# Fitting a minibinder to the strand edge of an acyl-CoA thioester hydrolase

The exposed edge of a β-sheet poses a chemical problem for a binder. Its backbone offers hydrogen bonds, but water can make those too, and a partner must also accommodate the surrounding side chains. On this target, an acyl-CoA thioester hydrolase from Pseudonocardiales, those were a mixture of charged, aromatic and aliphatic groups on strands, helices and loops.

The target sequence: MSSTYDVDVAVRWSDQDPYQHVNHAKVVTLLEDARTALLFDAAARAGVAAFEAGLLVARVDVRYRRPIPWTRRGVHARMWAHSVRAASFTVGYELLLPDDGNGWDPKPAVTADTQLVPYDLAAARPRRLTDEERTFLARYEVSA

The starting binder, 76 residues long: GLEIEVLNPKDAQAYAQRLAAEIQEDMRKFPAPVVPRRDENGETVYVAQFENDRVNVETEADTEEEAEALVEFFFQ

The predicted pose of the binder on its target:
């Protein structure tokens, strides 16, 4: 992986969540939080604002390899883009757990892929990626 | 393939969340069995998998017991 987008993601819970562990539904939420950092925050800083208008999740692939215990540090999400087409793209993810120090264990606890389709809210239909969006995604693109 | 009926971004995110909850419940009630599979190096790994045209969810471990524990952890 020659270029990834990396972000730390908090593992949130409430007093009303007595289990305090990261189940499948919470992993999907963690992936959404990570994806927002890439496609809304980082993209906006690069001058690409169209993803904020809408992205459809067409497919979700999740592979579990280790439990995710709750920690104050949360998890580290490492993301890339792949399978970029005219009207869809896929974000790949690795979720990493804290190591014994201040870093992250490089063996992911979870790997995932989400296939996304940009959406045109005014026309109520999928739309093609813009050239600006394609250029942004190319910064993080890995050949499939 | 990509025929999706979505009114706005909030509806799309809510749909993904509902699908995740449905899979959580399905795997809790009827967990996929853990079966052996050969990896690319010819070594045995143990996998429980749920898949359809929109979702693939799997656990993978070096032992059957570890794979079963992952199912319990993520879907119980």
């Amino acid at each position: 992986m020659s270029s990834t987008y990396d972000v730390d993601v908090a593992v949130r819970w409430s007093d009303q969540d007595p289990y305090q562990h990261v189940n499948h539904a919470k992993v999907v939420t963690l992936l959404e939080d990570a994806r927002t950092a890439l496609l809304f925050d980082a993209a906006a800083r690069a001058g690409v604002a169209a993803f904020e208008a809408g992205l459809l999740v067409a497919r979700v692939d999740v592979r579990y390899r280790r439990p995710i215990p709750w920690t104050r540090r949360g998890v580290h999400a490492r993301m890339w883009a792949h399978s970029v087409r005219a009207a869809s793209f896929t974000v790949g993810y690795e979720l990493l757990l804290p190591d014994d120090g201040n870093g992250w264990d490089p063996k992911p606890a979870v790997t995932a892929d989400t296939q996304l389709v940009p959406y045109d809210l005014a026309a109520a239909r999928p739309r093609r990626l813009t050239d600006e969006e394609r250029t942004f995604l190319a910064r993080y693109e890995v050949s499939a | 393939g990509l025929e999706i009926e979505v009114l706005n971004p909030k509806d799309a995110q809510a749909y993904a969340q509902r699908l995740a909850a449905e899979i959580q419940e399905d795997m809790r009630k009827f967990p996929a069995p853990v079966v052996p599979r050969r990896d690319e190096n010819g070594e045995t790994v143990y996998v429980a998998q749920f898949e359809n045209d929109r979702v693939n969810v799997e656990t993978e471990a070096d032992t059957e017991e570890e794979a079963e524990a992952l199912v319990e952890f993520f879907f119980q």

All structures and binding changes described here were predicted by a computational model rather than observed in an experiment.

In the starting model, the binder's fourth strand paired with the target's backbone at V60, V62 and Y64. The binder's first helix lay against target H24, A25 and V28, and its second helix reached the target loop around P67. A script chose substitutions, making each new design from the best design so far.

## 1. F to M at position 74

F74, in the binder's second helix, packed against target N23, V27, Y64, R66, P67 and I68, and formed a backbone hydrogen bond with target H24. Changing it to M left predicted binding about the same, so the starting design was kept.

Methionine retained the hydrogen bond but packed only on N23 and Y64. New contacts from the binder's first strand, including one to target Y119, may have offset the losses.

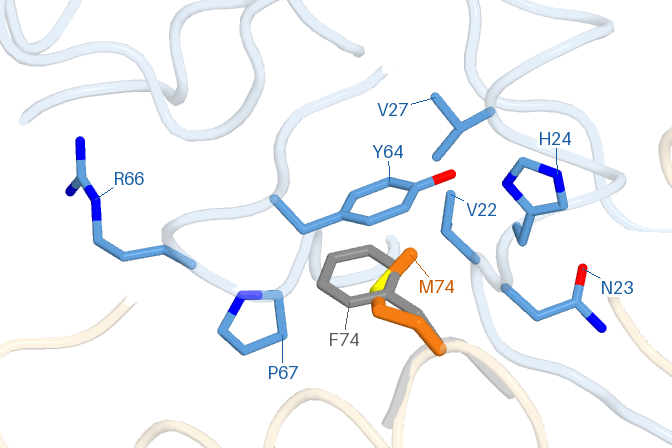
F to M at position 74 near target N23, H24 and Y64, with the old side chain in gray, the new one in orange and target residues in blue. Only one of the repeated predictions is pictured each time, with dashes for its possible hydrogen bonds; the text counts only contacts that most of the models share.

## 2. F to M at position 73

The binder's F73 rested on target H21, P67 and I68, with its backbone hydrogen-bonded to H21. An M here was neither superior nor inferior by the score and was not retained.

It still packed on H21 and P67, although the hydrogen bond and the I68 contact disappeared. Apparently a flexible chain could cover this loop about as well as a ring.

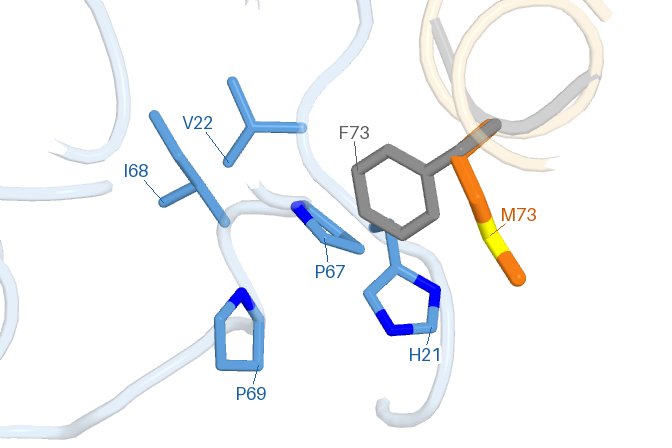
F to M at position 73, beside target H21, P67 and I68.

## 3. A to K at position 20 and R to S at position 54

A20, in the binder's first helix, sat against target A25 and V28, while the binder's loop residue R54 bonded backbone to backbone with target V60. Together, the substitutions were predicted to weaken binding and were discarded.

Serine preserved the backbone bond. Lysine only grazed target V28 and T29, and the binder's Q24 lost its hydrogen bond to target A25. A long, charged chain may have fitted poorly between the helices, though neither change was tested alone.

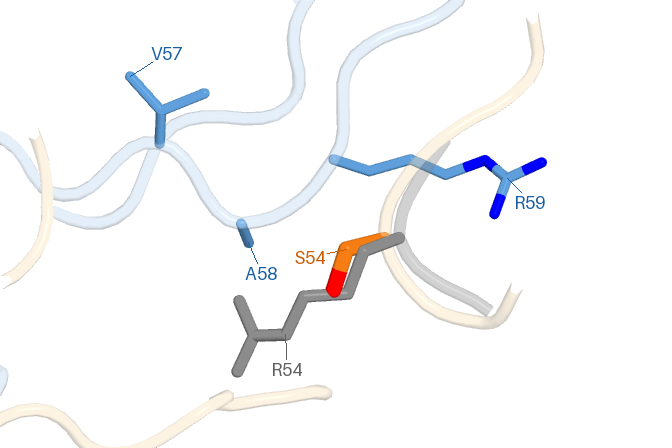
R to S at position 54, near target V57, A58 and R59.

## 4. L to V at position 70

From the binder's second helix, L70 reached target R65, R66 and P67. Shortening it to V was computed to be unfavorable, and leucine stayed.

Valine touched target Y64 instead, while the binder's V57 and T59 lost their packing on target H24 and Y64, respectively. It probably lacked the reach to cover the loop, and its β-branched shape also tends to suit helices less well.

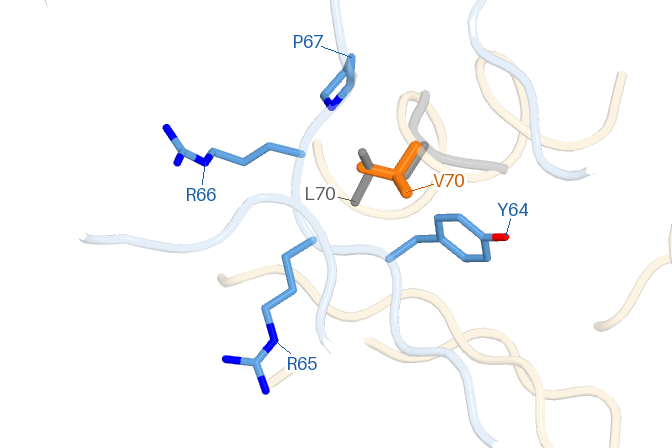
L to V at position 70, with target Y64, R65, R66 and P67.

## 5. V to Q at position 55 and E to D at position 58

Both positions lay on the binder's pairing strand. V55 brushed target R59 and V60, and E58 made backbone bonds with target V62 and Y64 while packing on R63. Predicted binding was essentially unchanged, and the pair was set aside.

Aspartate kept those contacts, as might be expected where much of the interaction runs through the backbone. Glutamine hydrogen-bonded to target H24 and packed on V60, but the binder's N52 lost its bond to target R59. Gains and losses may have cancelled.

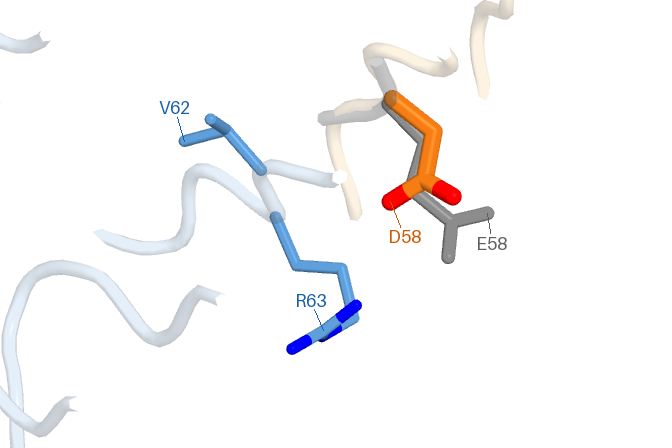
E to D at position 58, opposite target V62 and R63.

## 6. P to I at position 9

P9, in the binder's first helix, made only glancing contact with target E52. The substitution had no clear effect on the score, so proline remained.

Isoleucine skimmed target A53, G54 and L55, probably burying too little surface to matter.

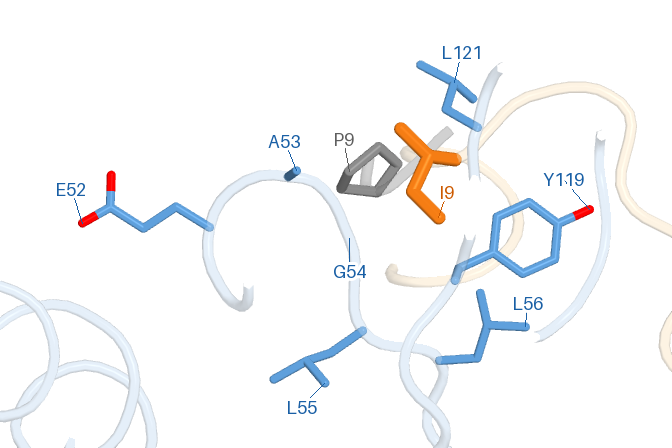
P to I at position 9, near target E52, A53, G54 and L55.

## 7. L to M at position 70 and F to W at position 75

The binder's L70 covered target R65 through P67, and its F75 packed against target H24 and Y64. This design was far inferior by the score and was dropped.

Methionine kept the leucine's contacts and added Y64. Tryptophan found no stable contact with the target, and the binder's F73 and F74 both left target I68. The larger ring may have been unable to occupy the phenylalanine's place, but the paired change left that uncertain.

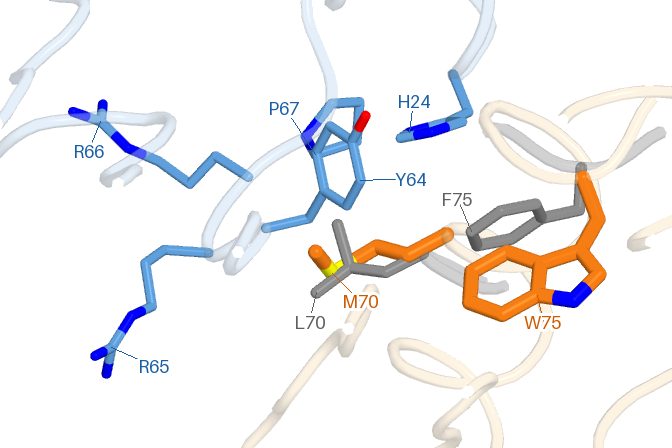
L to M at position 70 and F to W at position 75, around target H24, Y64 and P67.

## 8. Q to H at position 24 and F to W at position 75

The binder's Q24 packed on target N23 and hydrogen-bonded to the backbone of target H24 and A25. Its F75 lay against target H24 and Y64. The combination was predicted to weaken binding greatly and was not carried forward.

The new histidine packed on and hydrogen-bonded to the target's H24, but lost N23 and A25. Tryptophan again had no lasting contact. Its presence in designs 7 and 8 made it a likely cause of both declines, although it was never isolated.

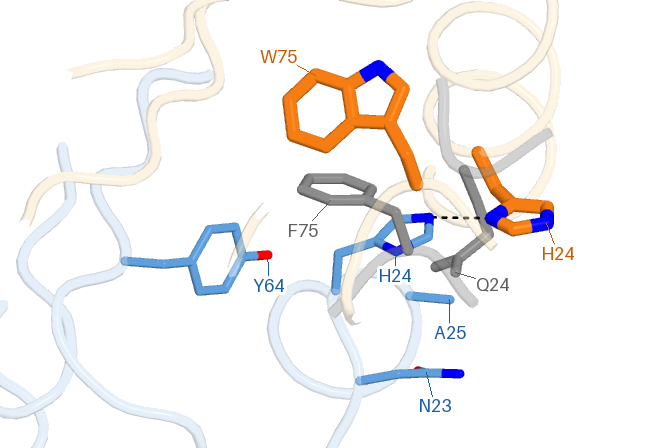
Q to H at position 24 and F to W at position 75, near target N23, H24, A25 and Y64.

## 9. E to S at position 51

E51, on the binder's third strand, formed a salt bridge with target R59. With S in its place, the design scored about level with the starting binder, which stayed the best design so far.

Serine hardly reached R59. The bridge evidently contributed little, perhaps because water solvates separated charges well.

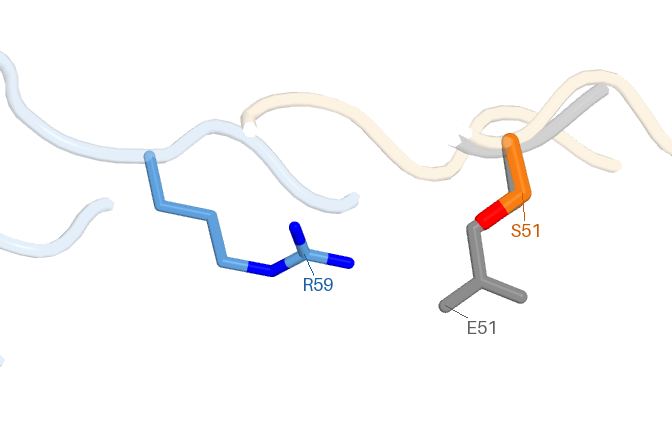
E to S at position 51, facing target R59.

## 10. R to E at position 54

The binder's R54 met target V60 through a backbone hydrogen bond. Reversing its charge was computed to be roughly neutral, and the change was not kept.

The bond survived, suggesting that the main chain did the work here. Because this position tolerated glutamate, lysine 20 became the likelier explanation for design 3.

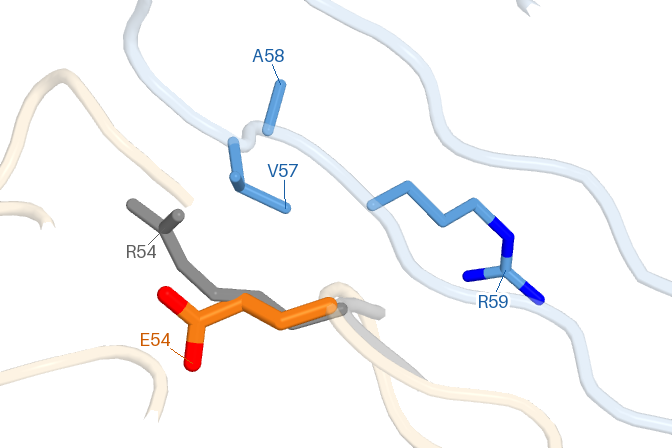
R to E at position 54, alongside target V57, A58 and R59.

## 11. D to Y at position 53

D53 lay in the loop leading into the binder's pairing strand, its backbone hydrogen-bonded to target R59. Tyrosine was computed to be strongly unfavorable and was discarded.

The model could not place this binder with confidence, so its contacts offered no explanation. Aspartate often stabilizes tight turns, and a bulky ring might have disturbed this one.

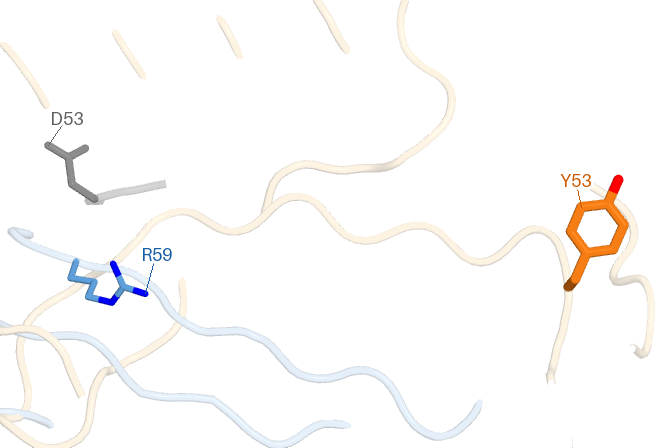
D to Y at position 53 near target R59, with the variant laid onto the earlier design's pose.

## 12. P to Y at position 9 and E to W at position 58

The binder's P9 lightly touched target E52, while its E58 paired with target V62 and Y64 and packed on R63. The design carrying both aromatics was inferior by the score, and neither was kept.

Tyrosine made no consistent target contact, and tryptophan reproduced the glutamate's contacts. Losing a negative charge near R63 may have mattered, since design 5 had preserved it, but the contacts did not show which substitution was responsible.

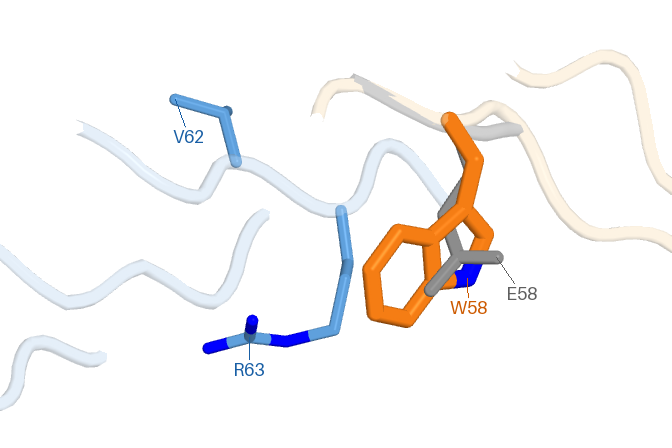
E to W at position 58, across from target V62 and R63.

## 13. T to F at position 59 and F to R at position 73

T59, on the binder's pairing strand, packed on target Y64, and the binder's F73 covered target H21, P67 and I68. These substitutions were predicted to weaken binding, so the starting design remained in place.

Phenylalanine still touched Y64. Arginine formed a salt bridge with target D17 and a hydrogen bond with H21, and packed on H21, H24 and P67. However, the binder's I23 and F74 lost interactions with target H24, and its Q24 lost the bond to target A25. Disruption at the start of that target helix may have outweighed the new bridge.

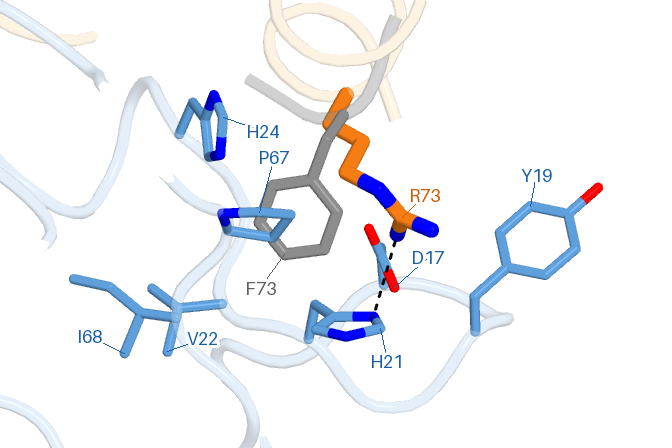
F to R at position 73, among target D17, H21, H24 and P67.

## 14. Q to F at position 17 and V to D at position 55

The binder's Q17, in its first helix, scarcely touched target T29, and its V55 just reached target R59 and V60. The computed result was close to a tie, and neither substitution was adopted.

Phenylalanine packed on target Y19, A25 and T29, and aspartate hydrogen-bonded to the backbone of target V60. Meanwhile, the binder's R54 traded its V60 bond for contacts with target V57 through R59. The interface seemed to have rearranged without net gain.

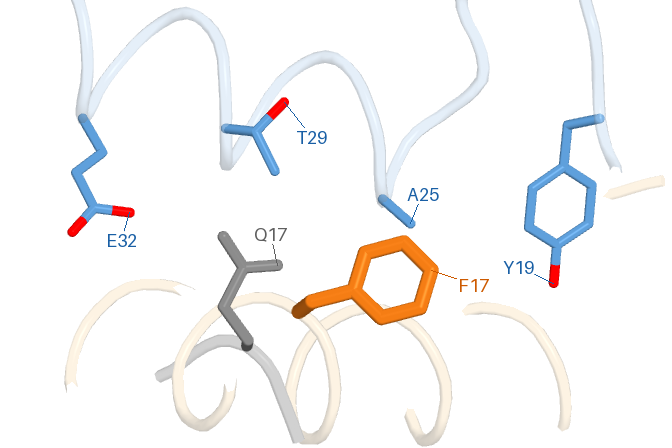
Q to F at position 17, near target Y19, A25 and T29.

## 15. L to I at position 7 and F to R at position 73

L7, on the binder's first strand, had no persistent target contact, while the binder's F73 lay on target H21, P67 and I68. The pair was computed to be favorable, and this became the best design so far.

Isoleucine lightly touched target L56 and Y119. Arginine packed on H21 and P67 without the D17 salt bridge, and the binder's F74 gained target V22. These modest changes did not clearly explain the gain. Isoleucine's preference for strands may have helped, but neither substitution could be credited alone. Arginine's presence here also shifted suspicion for design 13 toward phenylalanine 59.

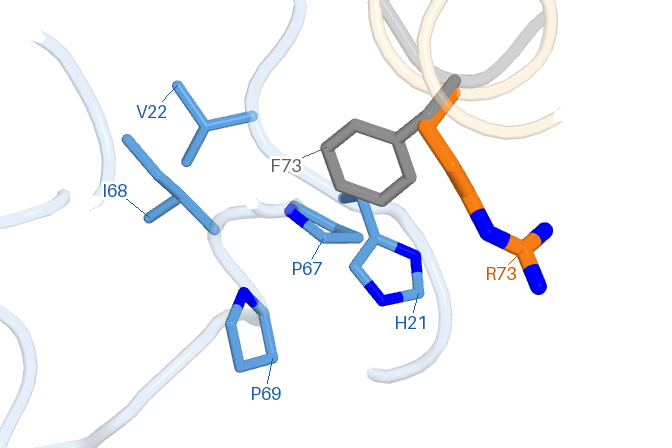
F to R at position 73, next to target H21, V22 and P67.

## 16. T to V at position 59

The binder's T59 packed against the ring of target Y64. Changing it to V was predicted to strengthen binding relative to design 15, and the substitution was kept.

Valine still packed on Y64, but the binder's pose shifted. Its I7 gained a backbone hydrogen bond with target L55 and packed on target V57, while its A20 left target V28 and its Q17 lost a bond to target E32. Replacing a hydroxyl with a methyl probably suited the aromatic neighbor without adding phenylalanine's bulk, although the wider rearrangement may also have contributed.

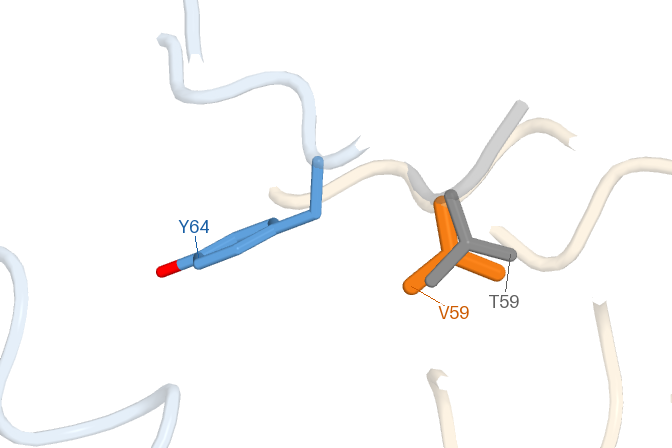
T to V at position 59, against target Y64.

## What the predictions favor

Design 16 was the best overall, far superior to the start by the score and with a confidently modelled interface. It carried L to I at position 7, T to V at position 59 and F to R at position 73.

The final sequence: GLEIEVINPKDAQAYAQRLAAEIQEDMRKFPAPVVPRRDENGETVYVAQFENDRVNVEVEADTEEEAEALVERFFQ

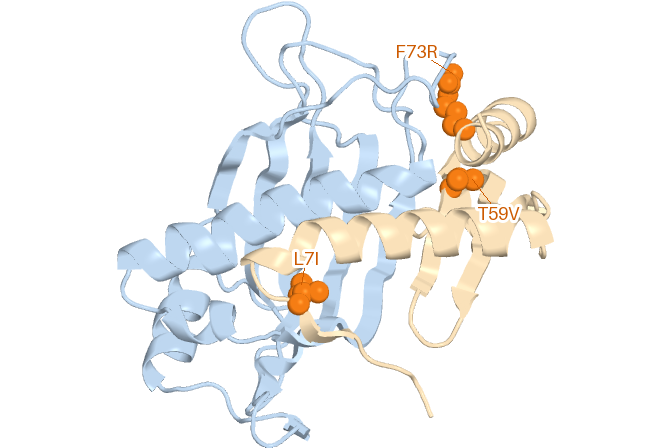
The final complex, with the target in pale blue, the binder in pale orange and side chains that differ from the start as orange spheres.

The predictions favored a binder built on backbone pairing, with its positions 54, 56, 58 and 60 bonded to target V60, V62 and Y64. Charge mattered little at binder positions 51 and 54. Beside target Y64, a compact nonpolar side chain at binder position 59 had the clearest support. A second anchor came from the binder's aliphatic I4, V6 and I7 on target L55 through V57.

Against the target's helix, the predictions were consistent with keeping binder position 20 small. In the binder's second helix, they favored leucine's reach over valine at position 70, tolerated methionine or phenylalanine at 74, and allowed a long, flexible side chain at 73 beside target H21.

The clearest changes to avoid were tyrosine at binder position 53 and valine at 70. Tryptophan at 75, lysine at 20, phenylalanine at 59 and the large aromatics at 9 and 58 were also suspect, though each was tested only in a pair. Overall, the predictions favored close-fitting side chains around an intact strand pairing over added bulk.